The target is a DUF2845 domain-containing protein.

Target sequence: MSMANRYLLGCLLALSMMPAAQASMRCGTTLINEGDLTVDVLRKCGEPDHREVIPPSSPQGGGVTVEQWVYGPSNGMYRYLRFLDGKLVEIRVTRG

Starting nanobody, numbered sequentially along the chain: EVQLVESGGGLVQAGGSLRLSCVASGITVASSLLAWYRQPPGNERDWVATILNRYSYYADSVKGRFTVSRDNAKNTLYLQMNSLEPEDTATYYCWDYDSRIWGQGTLVTVSS

The predicted pose of the binder on its target:
Amino acid sequence: MSMANRYLLGCLLALSMMPAAQASMRCGTTLINEGDLTVDVLRKCGEPDHREVIPPSSPQGGGVTVEQWVYGPSNGMYRYLRFLDGKLVEIRVTRG
Amino acid sequence: EVQLVESGGGLVQAGGSLRLSCVASGITVASSLLAWYRQPPGNERDWVATILNRYSYYADSVKGRFTVSRDNAKNTLYLQMNSLEPEDTATYYCWDYDSRIWGQGTLVTVSS
Repeated sequence: MSMANRYLLGCLLALSMMPAAQASMRCGTTLINEGDLTVDVLRKCGEPDHREVIPPSSPQGGGVTVEQWVYGPSNGMYRYLRFLDGKLVEIRVTRG
Repeated sequence: EVQLVESGGGLVQAGGSLRLSCVASGITVASSLLAWYRQPPGNERDWVATILNRYSYYADSVKGRFTVSRDNAKNTLYLQMNSLEPEDTATYYCWDYDSRIWGQGTLVTVSS
């Protein structure tokens, strides 16, 4: 069963939100956008509640540094920001 | 649980092409931060490419020859390898950054 019947699917979709990628996020009176650098996001949004950094894993020095910053909870919502080589590439909002 | 299974490796002549597949379960390839790595015989594992959403990154040694892509309906990550060289001989692995899970690998041998 790939999806609920039309009744249940309709009700469930209306009440549940999957994490969604966003192109921008508001921090107070400012916006951050895909493409912003970590320093720009820090200045605009302040320190994240959680930060994880995964450095390149290649012995030859190649690869992408990955950072994930988490803001929240705020009204039960968490905002996940992902940076590749210091550049914001993804914003996701999820409950819990 | 997260599981990644590579396939498509084989023997190919220099200048040839291959497409590798990485079928995933336990994650959604469409929204995952995924990578290809390779381990040449007797050497350590090297980064090849990384993909997230519309962003793709490549090691200098493969740029212009290799392309990473996805088929979201099949929950599959691909690596298209063109203009293959003997130096591309390696076991190729897919990697999921969030779960830190490796696939089992698929061997590519490029003969001159």

All structures and outcomes here are computed predictions, and none has been tested in the lab.

## Mutant 1: Tyr57Lys

Tyr57, in the nanobody's CDR2, lies against Val64 and Leu84 of the target. Changing it to lysine leaves the ranking about level, so the starting sequence remains the working design. Lys57 keeps the Val64 contact, hydrogen-bonds to the backbone of target Gly63 and forms a salt bridge with target Asp85. These gains may just offset the lost ring packing on Leu84.

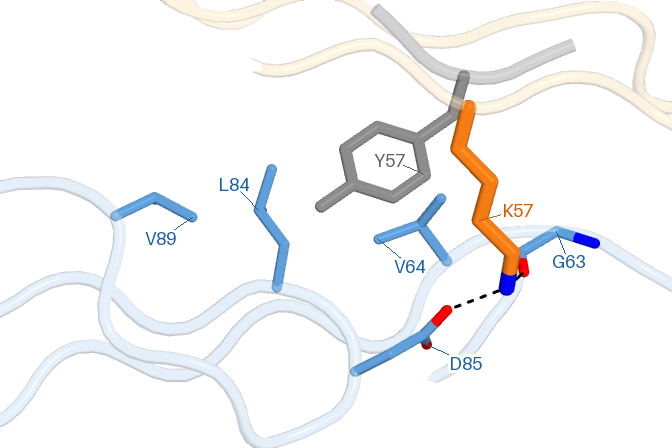
Tyr57Lys, with the old side chain in gray, the new one in orange, and target residues including Gly63, Val64 and Asp85 in blue. Here and below, any dashes link polar atoms that lie close in one sampled model; the text counts only contacts that most of the models share.

## Mutant 2: Ser31Thr/Tyr57Phe

Ser31 in CDR1 only grazes target Glu90 and Arg92, while Tyr57 covers target Val64 and Leu84. The pair ranks lower and is dropped. Phe57 packs on the same residues as the tyrosine, and Thr31 makes no lasting contact. Elsewhere, binder Leu33 slips off target Arg82 and binder Tyr37 loses its hydrogen bond to target Ser57. Either change could be responsible.

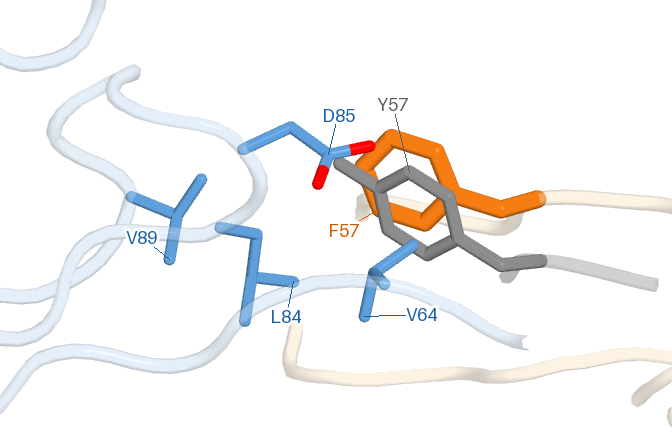
Tyr57Phe beside target Val64, Leu84, Asp85 and Val89.

## Mutant 3: Asp98Glu

Asp98 in CDR3 forms a salt bridge with target Arg82. Lengthening it to glutamate is predicted to weaken binding, so aspartate stays. The bridge survives, and the only loss is between binder Glu44 and target Pro59. The shorter acid may fit better, but the contacts do not really explain the result.

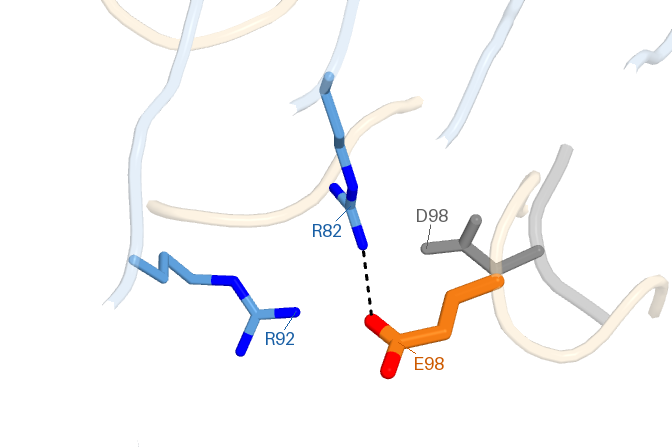
Asp98Glu with target Arg82 and Arg92.

## Mutant 4: Leu33Asn/Arg100Lys

Leu33 in CDR1 rests on the target's strand residues Val66, Arg82 and Leu84. Arg100 in CDR3 pairs with target Glu52 and leans on Ile54. Predicted affinity decreases sharply, and the working design is unchanged. The mutant has no reliable binding pose. A polar amide on a largely hydrophobic patch is a plausible cause, though the lysine may contribute.

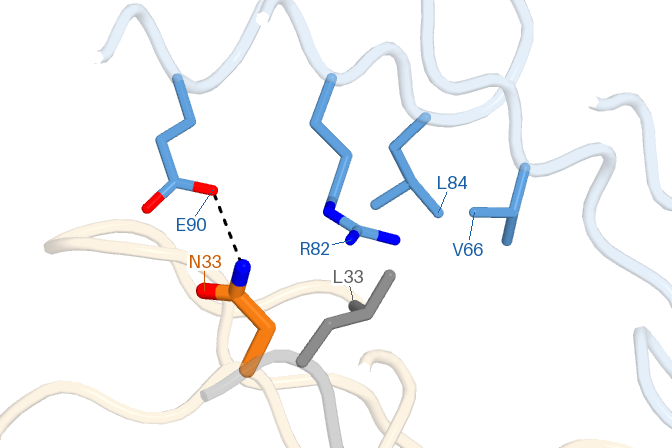
Leu33Asn near target Val66, Arg82, Leu84 and Glu90.

## Mutant 5: Tyr55Leu/Asp98Glu

Tyr55 in CDR2 hydrogen-bonds to target Glu34 and packs against Val89, while Asp98 pairs with target Arg82. This combination ranks far lower and is discarded. It cannot be placed on the target with confidence. Since Asp98Glu alone cost less, removing the ring and hydroxyl at binder position 55 probably adds to the damage.

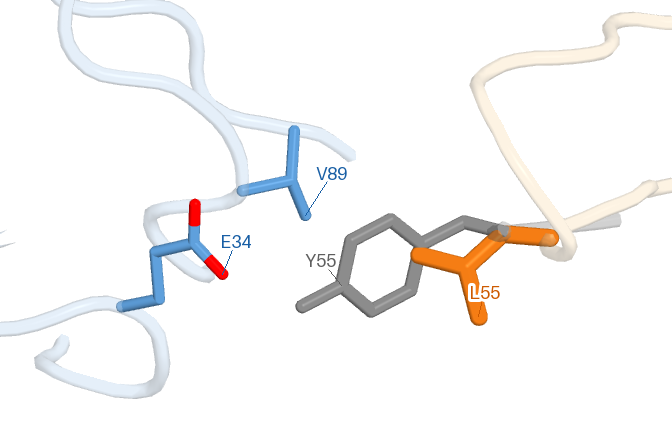
Tyr55Leu with target Glu34 and Val89.

## Mutant 6: Asp98Ser

Here the acid facing target Arg82 becomes a small, neutral serine. The mutant ranks lower, and Asp98 is again retained. No dependable pose emerges. Serine cannot form the salt bridge, and together with the glutamate result this suggests that both charge and length matter here.

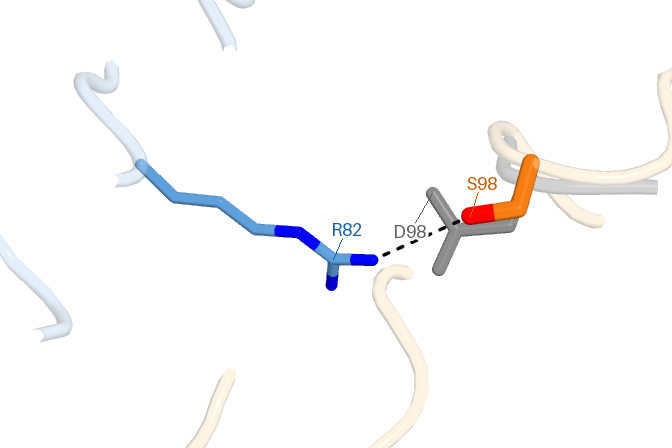
Asp98Ser next to target Arg82.

## Mutant 7: Leu52Asn

Leu52 in CDR2 lies against target Arg82 and Glu90. Asparagine is predicted to weaken binding greatly and is not kept. The pose is too uncertain to read contacts from. Asparagine may give up leucine's packing while being too short to hydrogen-bond well with those charged side chains.

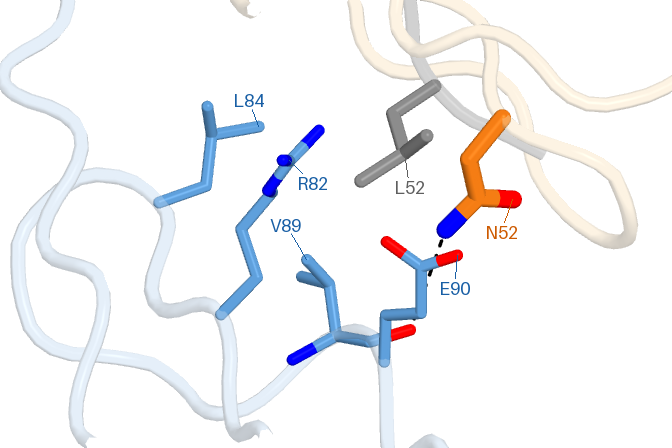
Leu52Asn among target Arg82, Leu84, Val89 and Glu90.

## Mutant 8: Ser31Asn/Arg54Val

Ser31 brushes target Glu90 and Arg92, and Arg54 in CDR2 makes a salt bridge with target Glu34. Predicted affinity decreases, so neither change goes forward. Asn31 gains a backbone hydrogen bond to target Arg92, but Val54 has no stable contact, and binder Leu52 moves from target Arg82 to Val89. Leaving Glu34 without a positive partner may be the cost, although the changes are not separated.

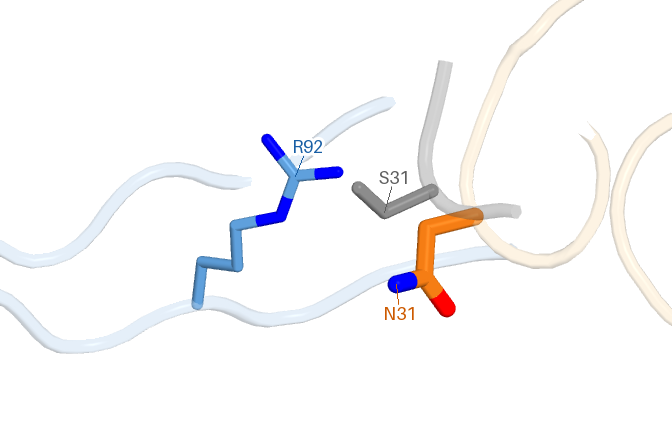
Ser31Asn beside target Arg92.

## Mutant 9: Leu33Tyr/Tyr55Met

Leu33 packs on target Val66, Arg82 and Leu84, and Tyr55 touches target Glu34 and Val89. The mutant ranks far below the working design and is set aside. Its position on the target is unresolved. A hydroxyl may be unwelcome at binder position 33, or flexible methionine may be a poor substitute for the ring at 55.

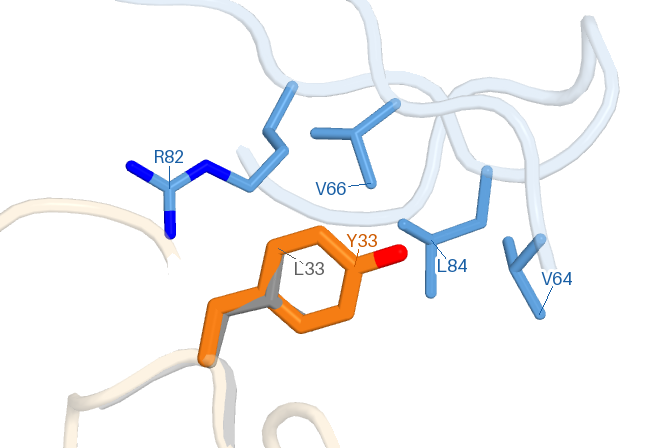
Leu33Tyr laid onto the earlier design's pose, with target Val64, Val66, Arg82 and Leu84.

## Mutant 10: Tyr57Gln

Glutamine replaces the ring that covers target Val64 and Leu84. This is predicted to weaken binding, and the starting sequence still stands. Gln57 only skims target Val64, Leu84 and Asp85, and several other contacts rearrange. It seems to lose the ring's packing without the compensating salt bridge that lysine offered.

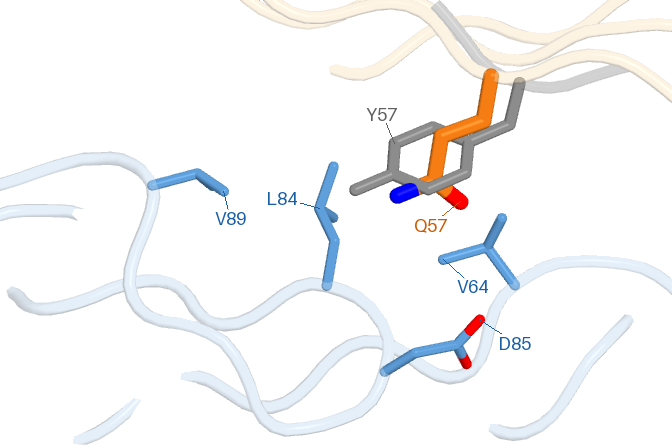
Tyr57Gln with target Val64, Leu84, Asp85 and Val89.

## Mutant 11: Leu52Gln/Tyr55Phe

Leu52 packs against target Arg82 and Glu90, while Tyr55 hydrogen-bonds to target Glu34 and touches Val89. Predicted affinity increases substantially, and this becomes the working design.

Gln52 hydrogen-bonds to both Arg82 and Glu90. Its amide can donate and accept, which suits opposite charges, and it reaches one carbon farther than asparagine. Phe55 gives up the hydrogen bond but packs across target Glu34, Gly35, Lys87 and Val89. Binder Asn53 and Tyr57 now bond to the target backbone at Val89 and Leu84, respectively, while binder Arg100 lets go of target Glu52 and Ile54. A better-seated CDR2 likely explains the gain, but neither change can be credited alone.

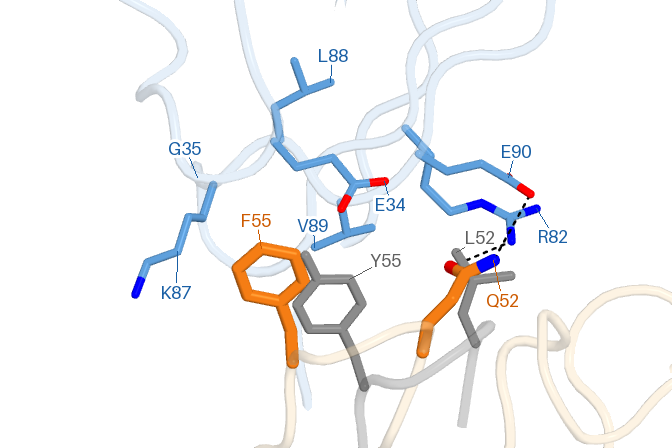
Leu52Gln/Tyr55Phe with target Glu34, Gly35, Arg82, Lys87, Val89 and Glu90.

## Mutant 12: Asn53Lys/Arg54Ser

In CDR2, Asn53 bonds to the backbone of target Val89, and Arg54 packs and forms a salt bridge with target Glu34. The ranking hardly moves, so the working design stays. Ser54 has no persistent contact, but Lys53 takes over the salt bridge and keeps the backbone bond. Glu34 can apparently get its positive partner from either position.

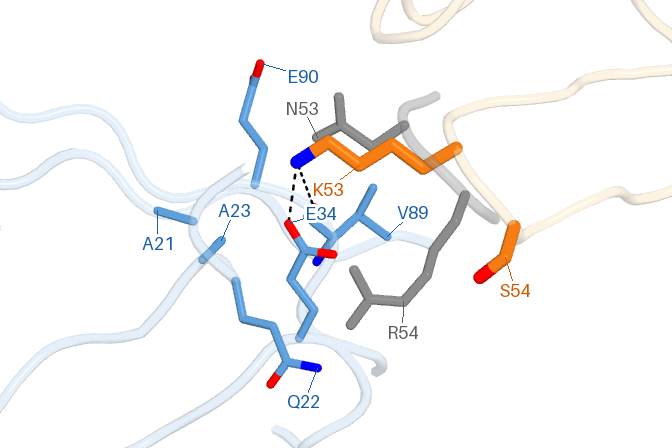
Asn53Lys/Arg54Ser near target Gln22, Glu34, Val89 and Glu90.

## Mutant 13: Leu33Phe

In the working design, Leu33 touches target Arg82 and Leu84 but no longer Val66. Phenylalanine leaves predicted affinity essentially unchanged and is not adopted. The ring adds target Gly62 and Val66, and binder Tyr97 and Arg100 reach target Gln60, while binder Phe55 loses target Lys87. There is evidently room for a ring, though the extra contact brings no net gain.

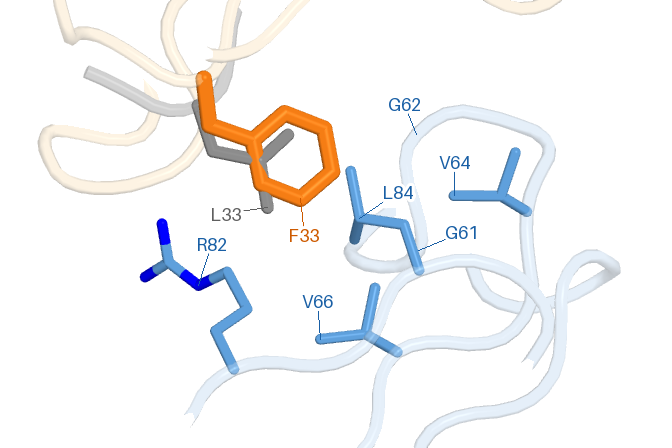
Leu33Phe with target Gly62, Val66, Arg82 and Leu84.

## Mutant 14: Leu33Tyr/Phe55Leu

Leu33 sits on target Arg82 and Leu84, and Phe55 spans target Glu34, Gly35, Lys87 and Val89. The pair is predicted to weaken binding severely and is dropped. Tyr33 packs on target Val66, Arg82 and Leu84 and bonds to the Gly61 backbone. Leu55 retains only Lys87 and Val89, and binder Trp47 loses target Val64. Every mutant lacking a ring at 55 has ranked far lower, which points to that position, though each carried a second change.

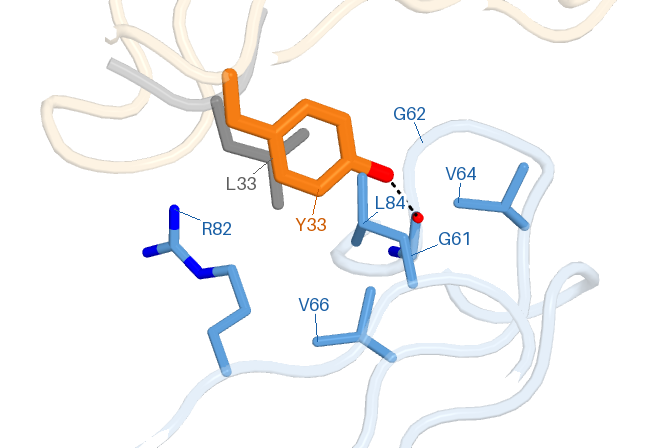
Leu33Tyr with target Gly61, Val66, Arg82 and Leu84.

## Mutant 15: Leu33Val

The leucine on target Arg82 and Leu84 is shortened to valine. This mutant ranks lower, so leucine stays. Val33 touches both residues and Val66, and binder Ser31 gains a backbone hydrogen bond to Arg82, but binder Gln52 loses its bond to that arginine. The smaller side chain may let the interface settle in a way that disrupts a more valuable interaction.

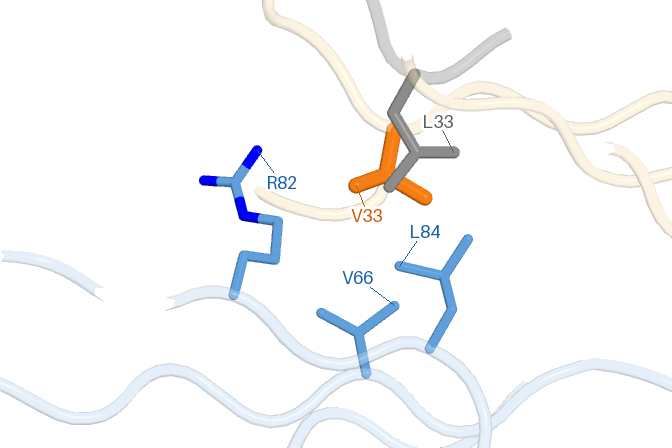
Leu33Val against target Val66, Arg82 and Leu84.

## Mutant 16: Tyr57Lys

Tyr57 now packs on target Val64 and Leu84 and also bonds to the Leu84 backbone. On this background, lysine is predicted to strengthen binding, and it joins the working design. As in mutant 1, Lys57 touches target Val64, bonds to the Gly63 backbone and pairs with Asp85. This time binder Phe55 moves off target Glu34 and Gly35 onto Val64 and Leu84. It may be covering the surface the tyrosine vacates, which would explain why a previously neutral change now helps.

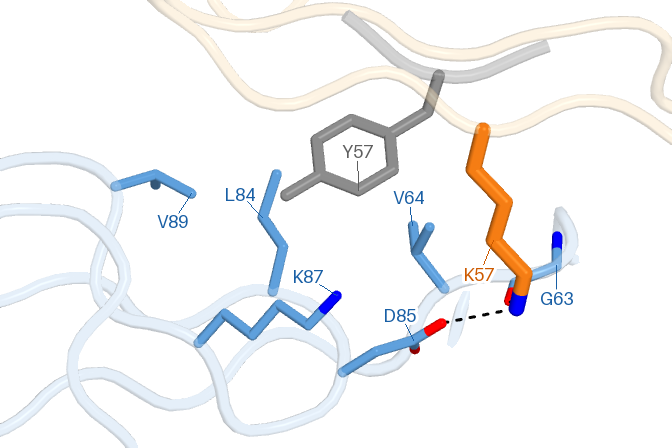
Tyr57Lys with target Gly63, Val64, Leu84 and Asp85.

## Mutant 17: Thr50Asn/Asn53Asp

Thr50 in CDR2 touches target Val64, and Asn53 bonds to the backbone of target Val89. Predicted affinity decreases steeply, and both changes are discarded. Asn50 still touches Val64, but Asp53 loses the backbone bond and brings a negative charge close to target Glu34. Repulsion is the likely problem, given that lysine was tolerated there, although a cost from Asn50 cannot be excluded.

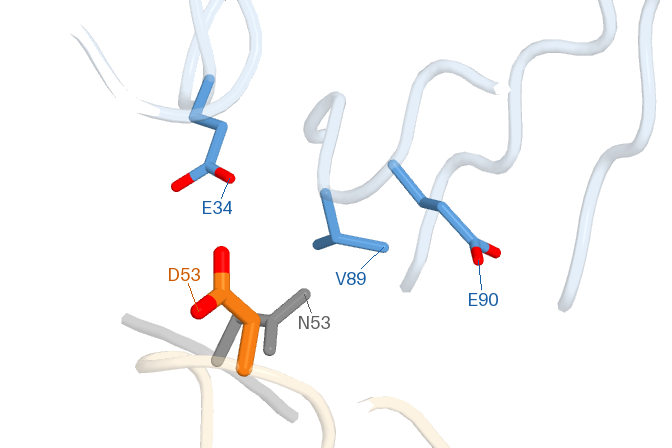
Asn53Asp near target Glu34, Val89 and Glu90.

## Mutant 18: Leu33Phe/Tyr97Arg

Leu33 packs on target Arg82 and Leu84, and Tyr97 in CDR3 rests on target Val66. Together the changes rank higher and are carried forward.

The pose shifts, with Phe33 covering target Gly62, Val64, Val66, Arg82 and Leu84. Arg97 packs on target Gln60 and Val66 and bonds to the Gln60 backbone. Binder Trp47 and Thr50 gain bonds to the target's Gly62 backbone, and binder Trp95 meets target Gln60. A closer hold on this glycine-rich loop seems to outweigh having Arg97 near the like-charged target Arg82. Leu33Phe alone was neutral on an earlier background, so the gain may come from Arg97 or from the combination.

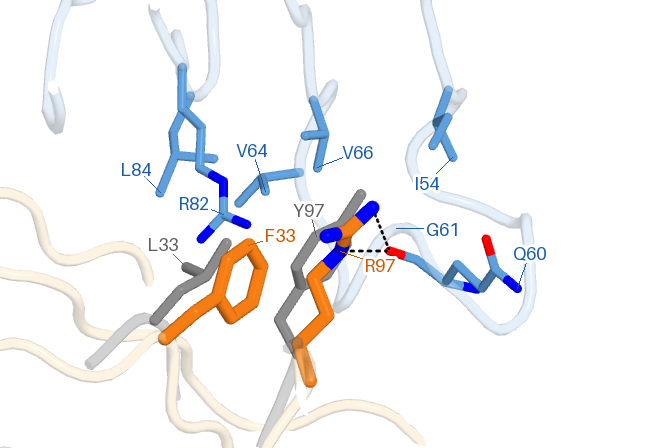
Leu33Phe/Tyr97Arg with target Gln60, Val64, Val66, Arg82 and Leu84.

## What the predictions favor

The best design overall is mutant 18, which carries Leu33Phe/Leu52Gln/Tyr55Phe/Tyr57Lys/Tyr97Arg and ranks far above the start.

Final nanobody: EVQLVESGGGLVQAGGSLRLSCVASGITVASSFLAWYRQPPGNERDWVATIQNRFSKYADSVKGRFTVSRDNAKNTLYLQMNSLEPEDTATYYCWDRDSRIWGQGTLVTVSS

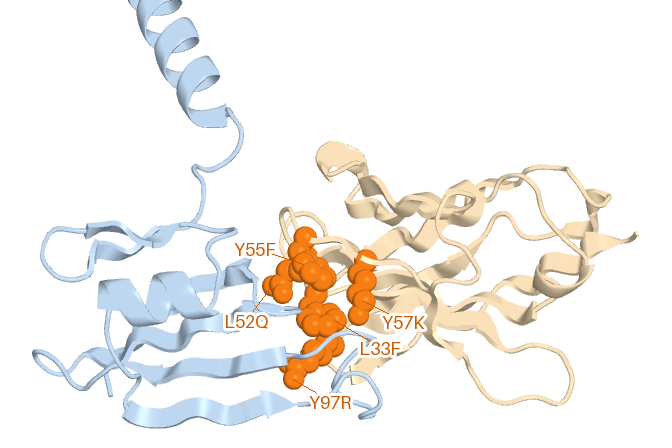
The final complex, with the target in pale blue, the binder in pale orange and the side chains that differ from the start as orange spheres.

The predictions favor covering the target's hydrophobic patch at Val64, Val66, Leu84 and Val89 with leucine or phenylalanine at binder position 33 and an aromatic ring, phenylalanine in the best design, at 55.

Around that patch, they favor matching the target's charges. Binder Gln52 links target Arg82 and Glu90, binder Asp98 pairs with Arg82, binder Lys57 meets target Asp85, and a basic residue at binder position 53 or 54 serves target Glu34. Binder Trp47, Thr50, Lys57 and Arg97 hydrogen-bond to the backbone of the target loop from Gln60 to Gly63, with binder Trp95 packing alongside.

The binder changes to avoid are valine at 33, asparagine at 52, glutamine at 57, and glutamate or serine at 98. On the less direct evidence of paired changes, the predictions also disfavor asparagine at 33, an acid at 53, losing the ring at 55, and leaving target Glu34 without a positive partner.